Researcher: The target is the bacterial HTH-type transcriptional regulator LrpC.

Target sequence: MPPKTEPSLDTFDLRILALYQHDTQVPAAEIGAQVGLSAAAVQRRLKRLRETRVIEAETARVSPKSVGLPVTCVVAVDLRDESTREMTRFKRRMVARTEVQQCYYVTGQADFMLIVIAASMEAYEAFTREALLDDANVKSFTTHVVMDRVKVGMSLPIRD

Starting minibinder: VSPRKLSRFLNALANLQQHGAMVARRAEEQGDDAIRIRLDVELEFSDTGNDDDDILAASLTVTR

The two are predicted to dock like this:
């Protein structure tokens, strides 16, 4: 088998990504001035970074409170049967729920950690019933109500 | 203790109580004896005058 080809990132790519990840509305000329490239060179690199999926998505971050979703919970989930088949089934079910903003398979006593967004505690309870309690493989779950969304984002500590 | 931090905690605790009450009500309506609900609360105010030493923690666990 020939070796797999990974995207090759140079220092310019990393510096572009470090800036771009915070604001995709920044003009290419402005990025270029900061990293030492022409606007055209920046645009060409961004296009390649999208095509190779180094840039996985370009999305807006919406305020949950502004759109009527003020409840955030951190949820630890413990499963009874931890076989590969059952773990895959649970992951798929979590991916399918829009209330689940994030889902992590973790080390420790819990199997999964979820970030759940809801319009109310009533909506949250309905979610836990449908997605967790009604699943016979869910042994237990623990709810932590978020008091403050101190830092919420996807930005990475990129170094050049 | 910071009044703002305490207010946020009490609001979060009220949300956990509502969560537990709804789970308990649903279990009663369905005759489900197997569900256990545990509320863990730890509230400790330090006498040092430093709010960072206060403990405000709560969680609710539902077990089948």

Modeller: Every structure and binding effect discussed here is computed, not measured.

Researcher: The first trial changes the binder from R to V at position 8, F to Y at 9, A to G at 12 and R to Q at 64. How is the favourability of binding affected?

Modeller: It is predicted to go down, so the starting design stays the parent sequence. In the parent's helix, R8 forms a salt bridge with target D148, while F9 and A12 rest against target M147 and V145. Terminal R64 meets target R80, L133 and K139. The variant has no reliable placement. Valine cannot keep the salt bridge and glycine tends to weaken helices, but no single substitution can be blamed.

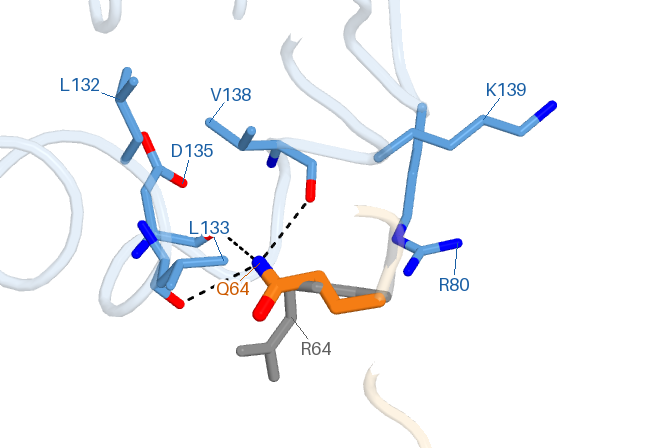
R to Q at binder position 64 near target R80, L133 and K139, with the old side chain gray, the new one orange and target residues blue. These views use one predicted model apiece and draw its polar contacts as dashes; a bond that most other predictions lack is treated as absent in the text.

Researcher: What's the verdict on L to F at position 60?

Modeller: Unfavourable: weaker predicted binding, with no dependable pose. Binder L60 lies in a strand and hydrogen-bonds to target T143, backbone to backbone. Phenylalanine could make that bond too, so the contacts don't explain the loss.

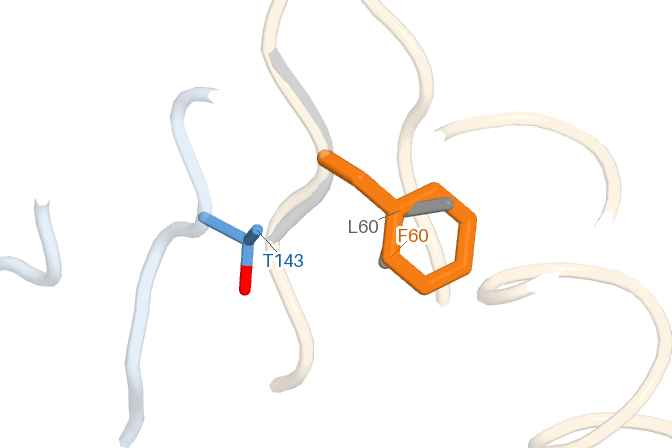
L to F at position 60, with target T143.

Researcher: Should I expect F to M at position 9, A to T at 12, L to K at 16 and S to E at 59 to leave binding intact?

Modeller: Expect a large change for the worse. The parent's F9, A12 and L16 cover target M147, V145 and T143, and its S59 touches target H144. The variant's position is uncertain. Lysine may put a charge on a largely nonpolar patch, though its effect is not isolated.

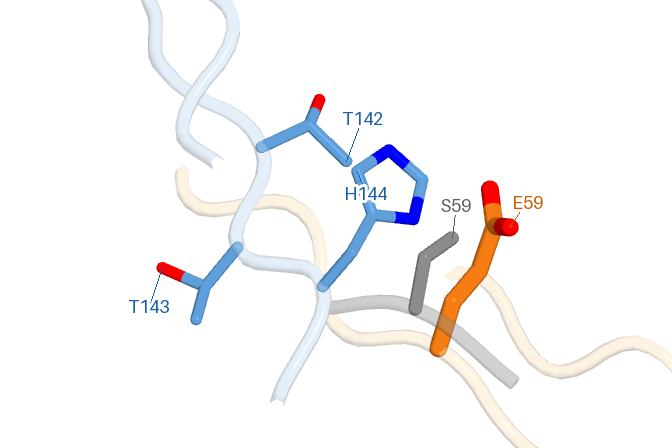
S to E at position 59, with target T142, T143 and H144.

Researcher: Would R to F at position 64 destabilise the complex?

Modeller: Yes, the predicted complex is less stable and has no clear arrangement. Binder R64 touches target L133 and uses its backbone to bond with target R80 and K139. Phenylalanine removes a positive charge near R80, but a rigid ring may fit poorly among these polar groups.

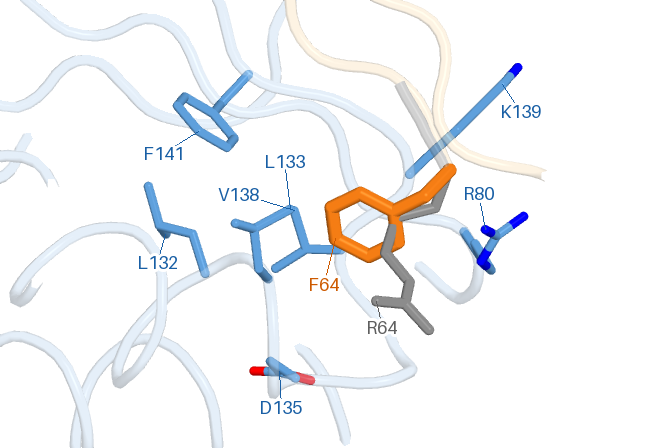
R to F at position 64, with target R80, L133 and K139.

Researcher: Characterise the outcome of F to Y at position 9, A to K at 12, S to V at 59 and R to N at 64.

Modeller: Greatly impaired binding is predicted, without a trustworthy pose. The original residues meet target M147, V145, H144 and L133, respectively. A long, charged lysine might crowd V145 where alanine fits, but any of the four could contribute.

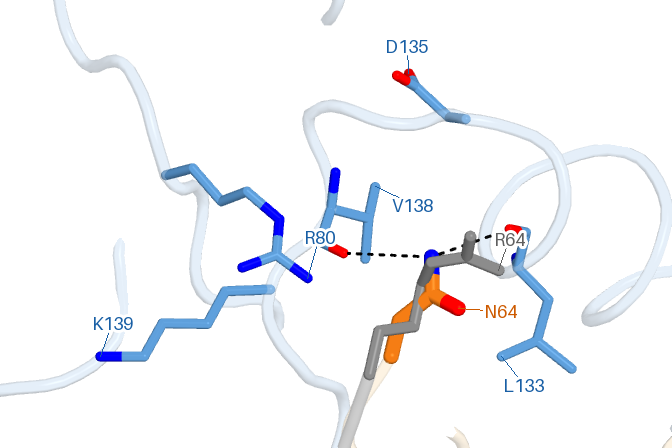
R to N at position 64, with target R80, L133 and K139.

Researcher: How does F to L at position 9, alone, affect the favourability of binding?

Modeller: It goes down in the prediction, and the binder no longer docks convincingly. Its F9 lies against target M147. Aromatic rings pair well with methionine's sulfur, and the smaller leucine may not replace that interaction.

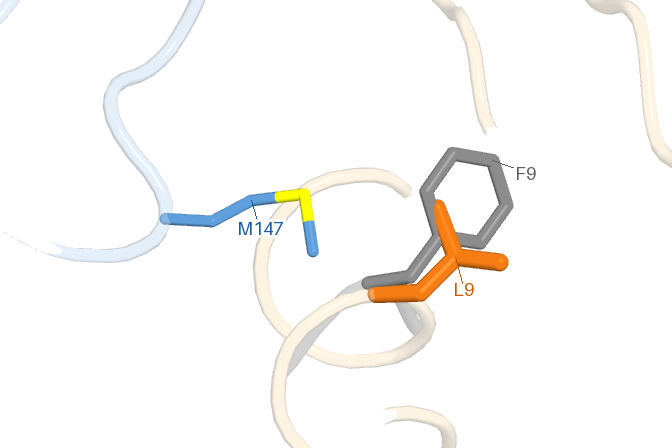
F to L at position 9, with target M147.

Researcher: What's the verdict on R to N at position 8, A to T at 12, L to A at 16 and L to P at 60?

Modeller: Very unfavourable: much weaker predicted binding and no settled placement. Asparagine cannot keep the salt bridge to target D148, alanine offers less surface to target T143 and V145, and proline disrupts strands. Both the helix and the strand may suffer, in unknown shares.

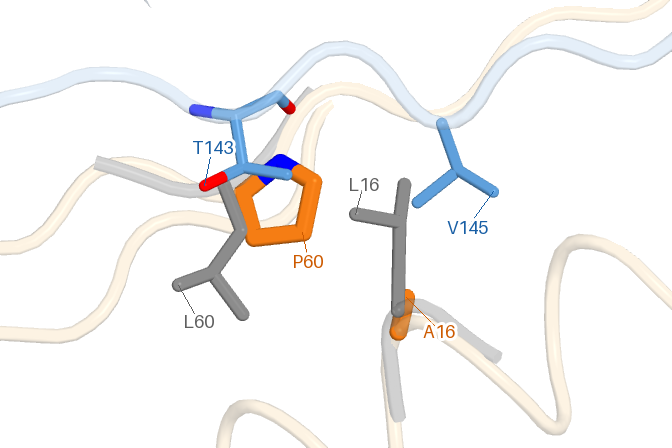
L to P at position 60 and L to A at 16, with target T143 and V145.

Researcher: Should M to R at position 22 leave binding intact, or change it?

Modeller: Leave it about intact, by prediction. Binder M22 contacts target M121, E122 and E125. Arginine keeps both glutamate contacts and forms a salt bridge with E122, but loses M121. The gain and loss may cancel, and the parent sequence keeps methionine.

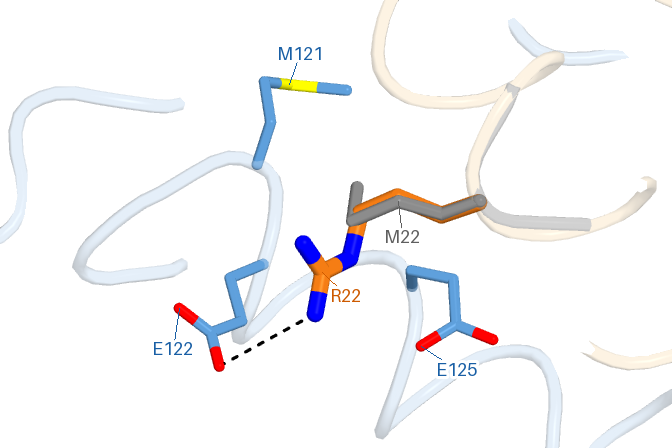
M to R at position 22, with target M121, E122 and E125.

Researcher: Would R to P at position 8, A to D at 12, L to F at 16 and V to P at 23 destabilise the complex?

Modeller: Yes, it is predicted to be far less stable, with its geometry unresolved. In the parent, the first three meet target D148, V145 and T143, while V23 only grazes target E125. Two prolines could break the binder's helix, and aspartate would bring a charge to nonpolar V145. The trial cannot separate these explanations.

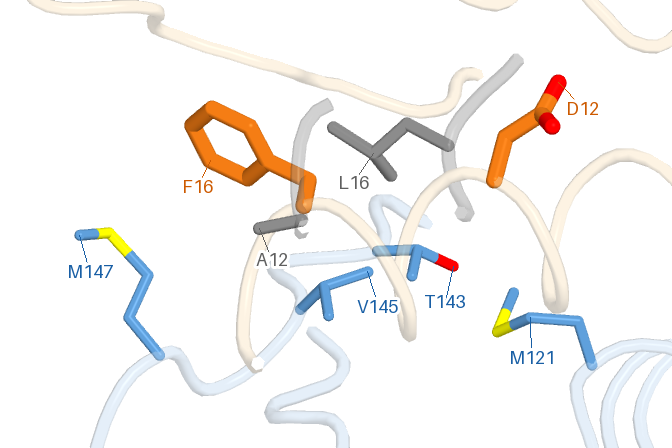
L to F at position 16 and A to D at 12, laid onto the parent's pose, with target T143, V145 and M147.

Researcher: Characterise the outcome of R to D at position 64.

Modeller: Impaired predicted binding. Aspartate retains the backbone bonds to target R80 and K139 and removes the like-charge pairing with R80, but loses contact with target L133. Reversing the charge is not enough, perhaps because the side chain must also reach L133.

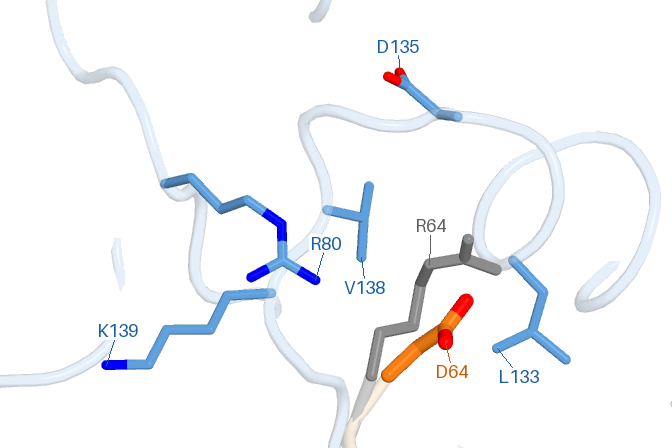
R to D at position 64, with target R80, L133 and K139.

Researcher: How is the favourability of binding affected by K to M at position 5?

Modeller: It is essentially unaffected in the prediction. Binder K5 only brushes target M147, whereas methionine settles against it. Extra contact at this edge seems to add little, and the substitution is not kept.

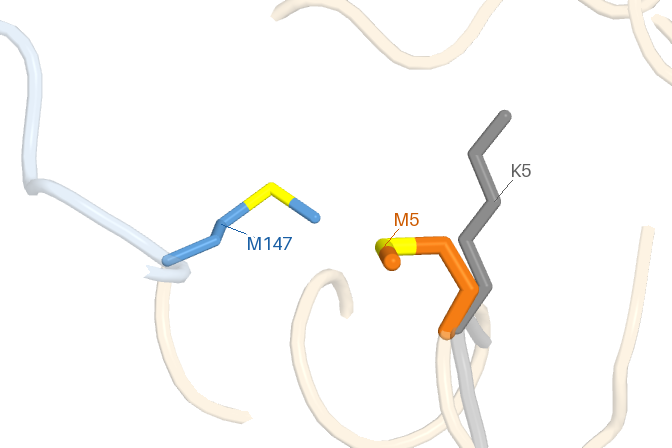
K to M at position 5, with target M147.

Researcher: What's the verdict on H to F at position 19?

Modeller: Very favourable: much stronger predicted binding, and this becomes the parent sequence. Binder H19 sits against target M121, Y124, F141 and T143, hydrogen-bonding to the last. Phenylalanine gives up T143, keeps the other three and adds target E125 and T128. A nonpolar ring probably suits this aromatic, methionine-lined pocket well enough to outweigh the lost bond.

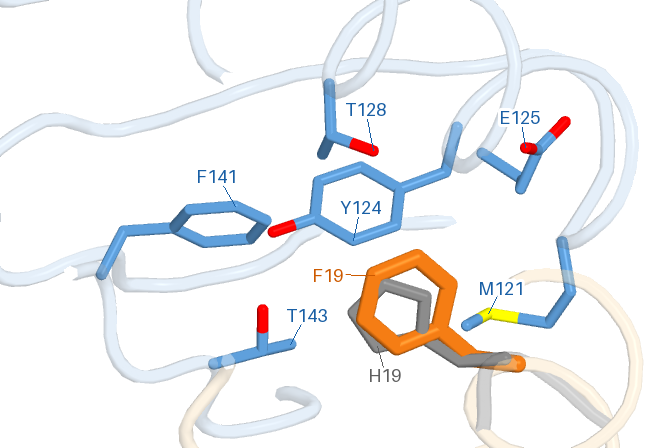
H to F at position 19, with target M121, Y124, E125, T128, F141 and T143.

Researcher: Should I expect R to H at position 26 to change binding?

Modeller: Expect it to stay about the same. Binder R26 lies against target R129, placing two positive charges together. Histidine keeps the contact without that pairing, which suggests the repulsion costs little. The parent sequence is unchanged.

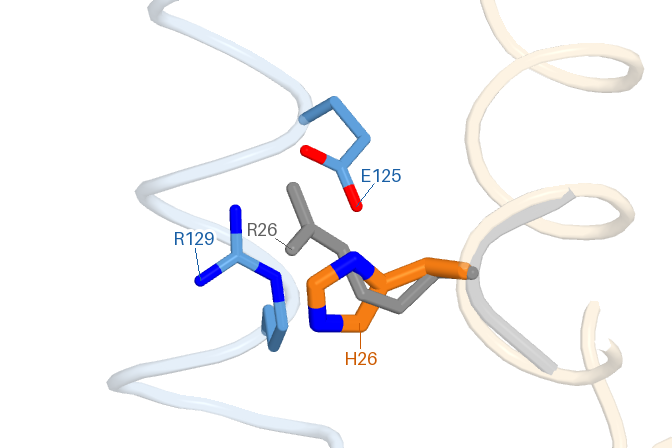
R to H at position 26, with target E125 and R129.

Researcher: Would L to P at position 60, alone, destabilise the complex?

Modeller: Yes, severely, according to the prediction, and no credible pose emerges. Binder L60 pairs its backbone with target T143. Proline lacks an amide hydrogen and restricts the backbone, so it probably disrupts the pairing between the two strands.

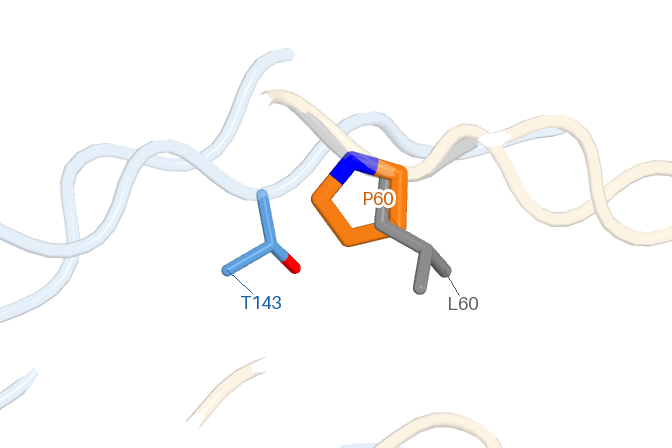
L to P at position 60, with target T143.

Researcher: Characterise the outcome of N to Q at position 15, R to H at 26, A to D at 34 and L to E at 43.

Modeller: Improved predicted binding, and all four enter the parent sequence. Binder Q15 touches target M121 and V145, as asparagine does. H26 now hydrogen-bonds to target E125 and R129, and binder A12 gains contact with target M147. Positions 34 and 43 make no lasting target contact before or after. The histidine substitution is neutral alone, so the gain seems to need at least one of the others, but which is unclear.

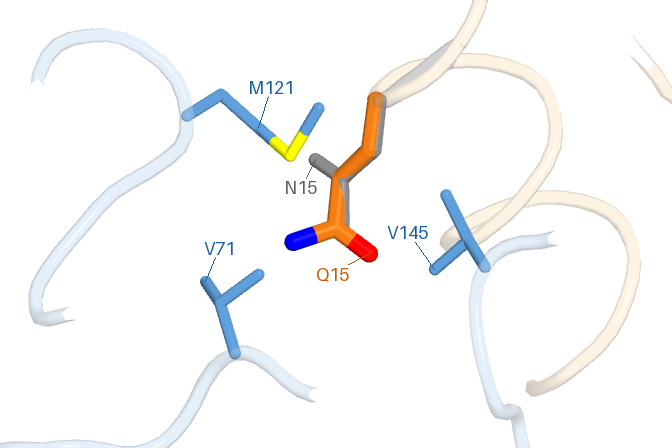
N to Q at position 15, with target V71, M121 and V145.

Researcher: How is the favourability of binding affected by L to M at position 16, A to N at 58, S to A at 59 and V to S at 62?

Modeller: It is predicted to go down sharply, and the variant cannot be placed with confidence. Binder L16 covers target T143 and V145. Along the binder's strand, A58 skims target H144, S59 rests on it, and V62 both leans on target F141 and pairs with its backbone. Serine would offer that ring less nonpolar surface and favours strands less than valine, though the other substitutions may share the cost.

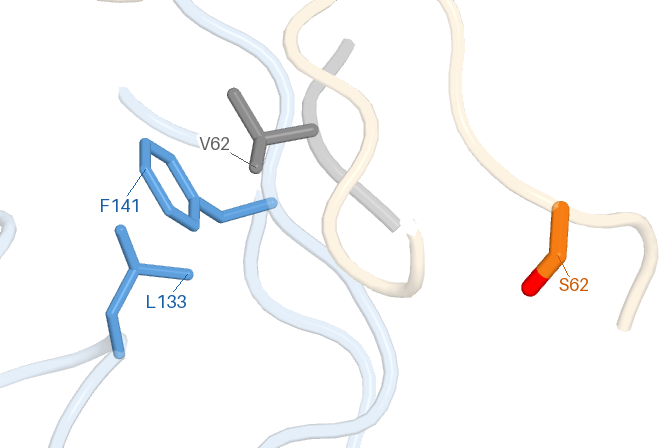
V to S at position 62, laid onto the parent's pose, with target L133 and F141.

Researcher: What's the verdict on R to Q at position 64, alone?

Modeller: Favourable: stronger predicted binding, and glutamine joins the parent sequence. Here binder R64 hydrogen-bonds to the backbone of target L133. Glutamine keeps that bond, nestles against L133 and adds bonds to the backbones of target D135 and V138, while the links to target R80 and K139 persist. Elsewhere, binder Q18 loses target M121, and H26 trades its E125 bond for closer packing with R129.

A neutral amide that both donates and accepts hydrogen bonds seems to suit this site better than phenylalanine or the shorter aspartate. The first trial includes this substitution too, so its loss may come from the accompanying changes or the different parent.

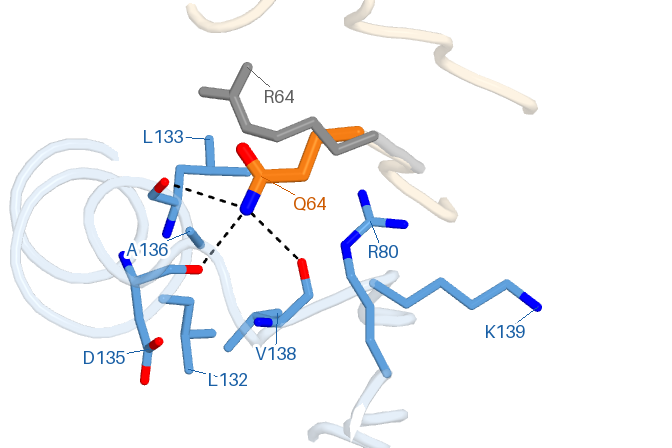
R to Q at position 64, with target R80, L133, D135, V138 and K139.

Researcher: Should I expect T to Q at position 61 to leave binding intact, or change it?

Modeller: Expect it to remain about intact, so threonine stays. Binder T61 hydrogen-bonds to target T142. Glutamine touches T142 without that bond, and binder A12 loses target M147. Neither interaction appears decisive.

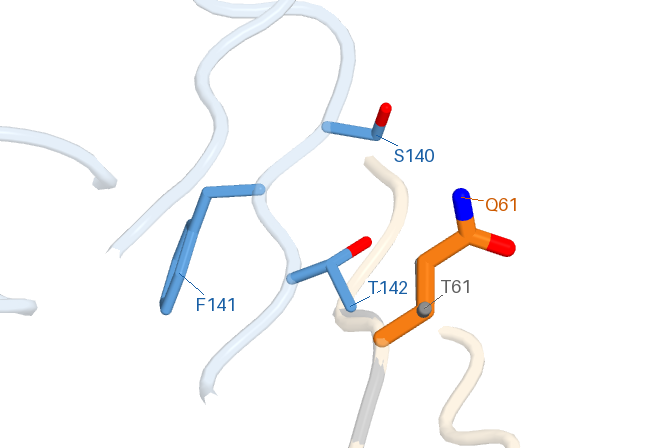
T to Q at position 61, with target S140, F141 and T142.

Researcher: Which design is best overall?

Modeller: The current parent sequence, which carries Q15, F19, H26, D34, E43 and Q64. It is predicted to bind far better than the starting design, with a confidently modelled interface.

Final sequence: VSPRKLSRFLNALAQLQQFGAMVARHAEEQGDDDIRIRLDVEEEFSDTGNDDDDILAASLTVTQ

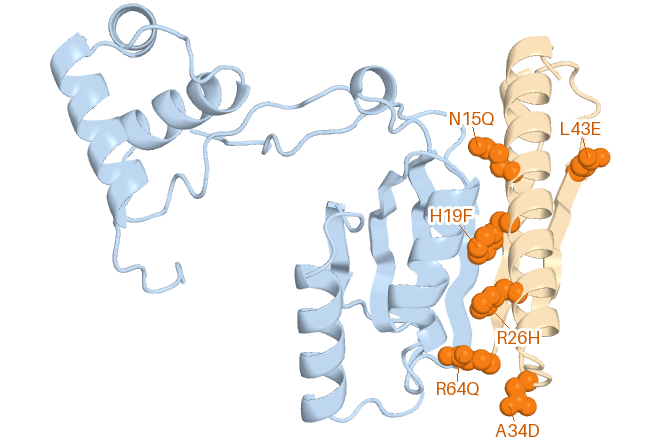
The whole final complex, with the target pale blue, the binder pale orange and side chains that differ from the start as orange spheres.

Researcher: What does this target want from a binder?

Modeller: The predictions favour a helix and a strand gripping it side by side. On the binder's helix, they favour phenylalanine at 19, among target M121, Y124 and F141, and phenylalanine over leucine at 9, against target M147. Arginine at 8 for target D148, and small A12 and nonpolar L16 for target V145, look worth keeping, although they only change in combinations.

On the binder's strand, they favour L60 and V62 pairing with the backbones of target T143 and F141, followed by glutamine at 64 bonding to target L133, D135 and V138. Positions 5, 22, 26 and 61 tolerate the single substitutions tried. The predictions disfavour proline or phenylalanine at 60, phenylalanine or aspartate at 64 and, less certainly, prolines in the helix or charges facing target V145.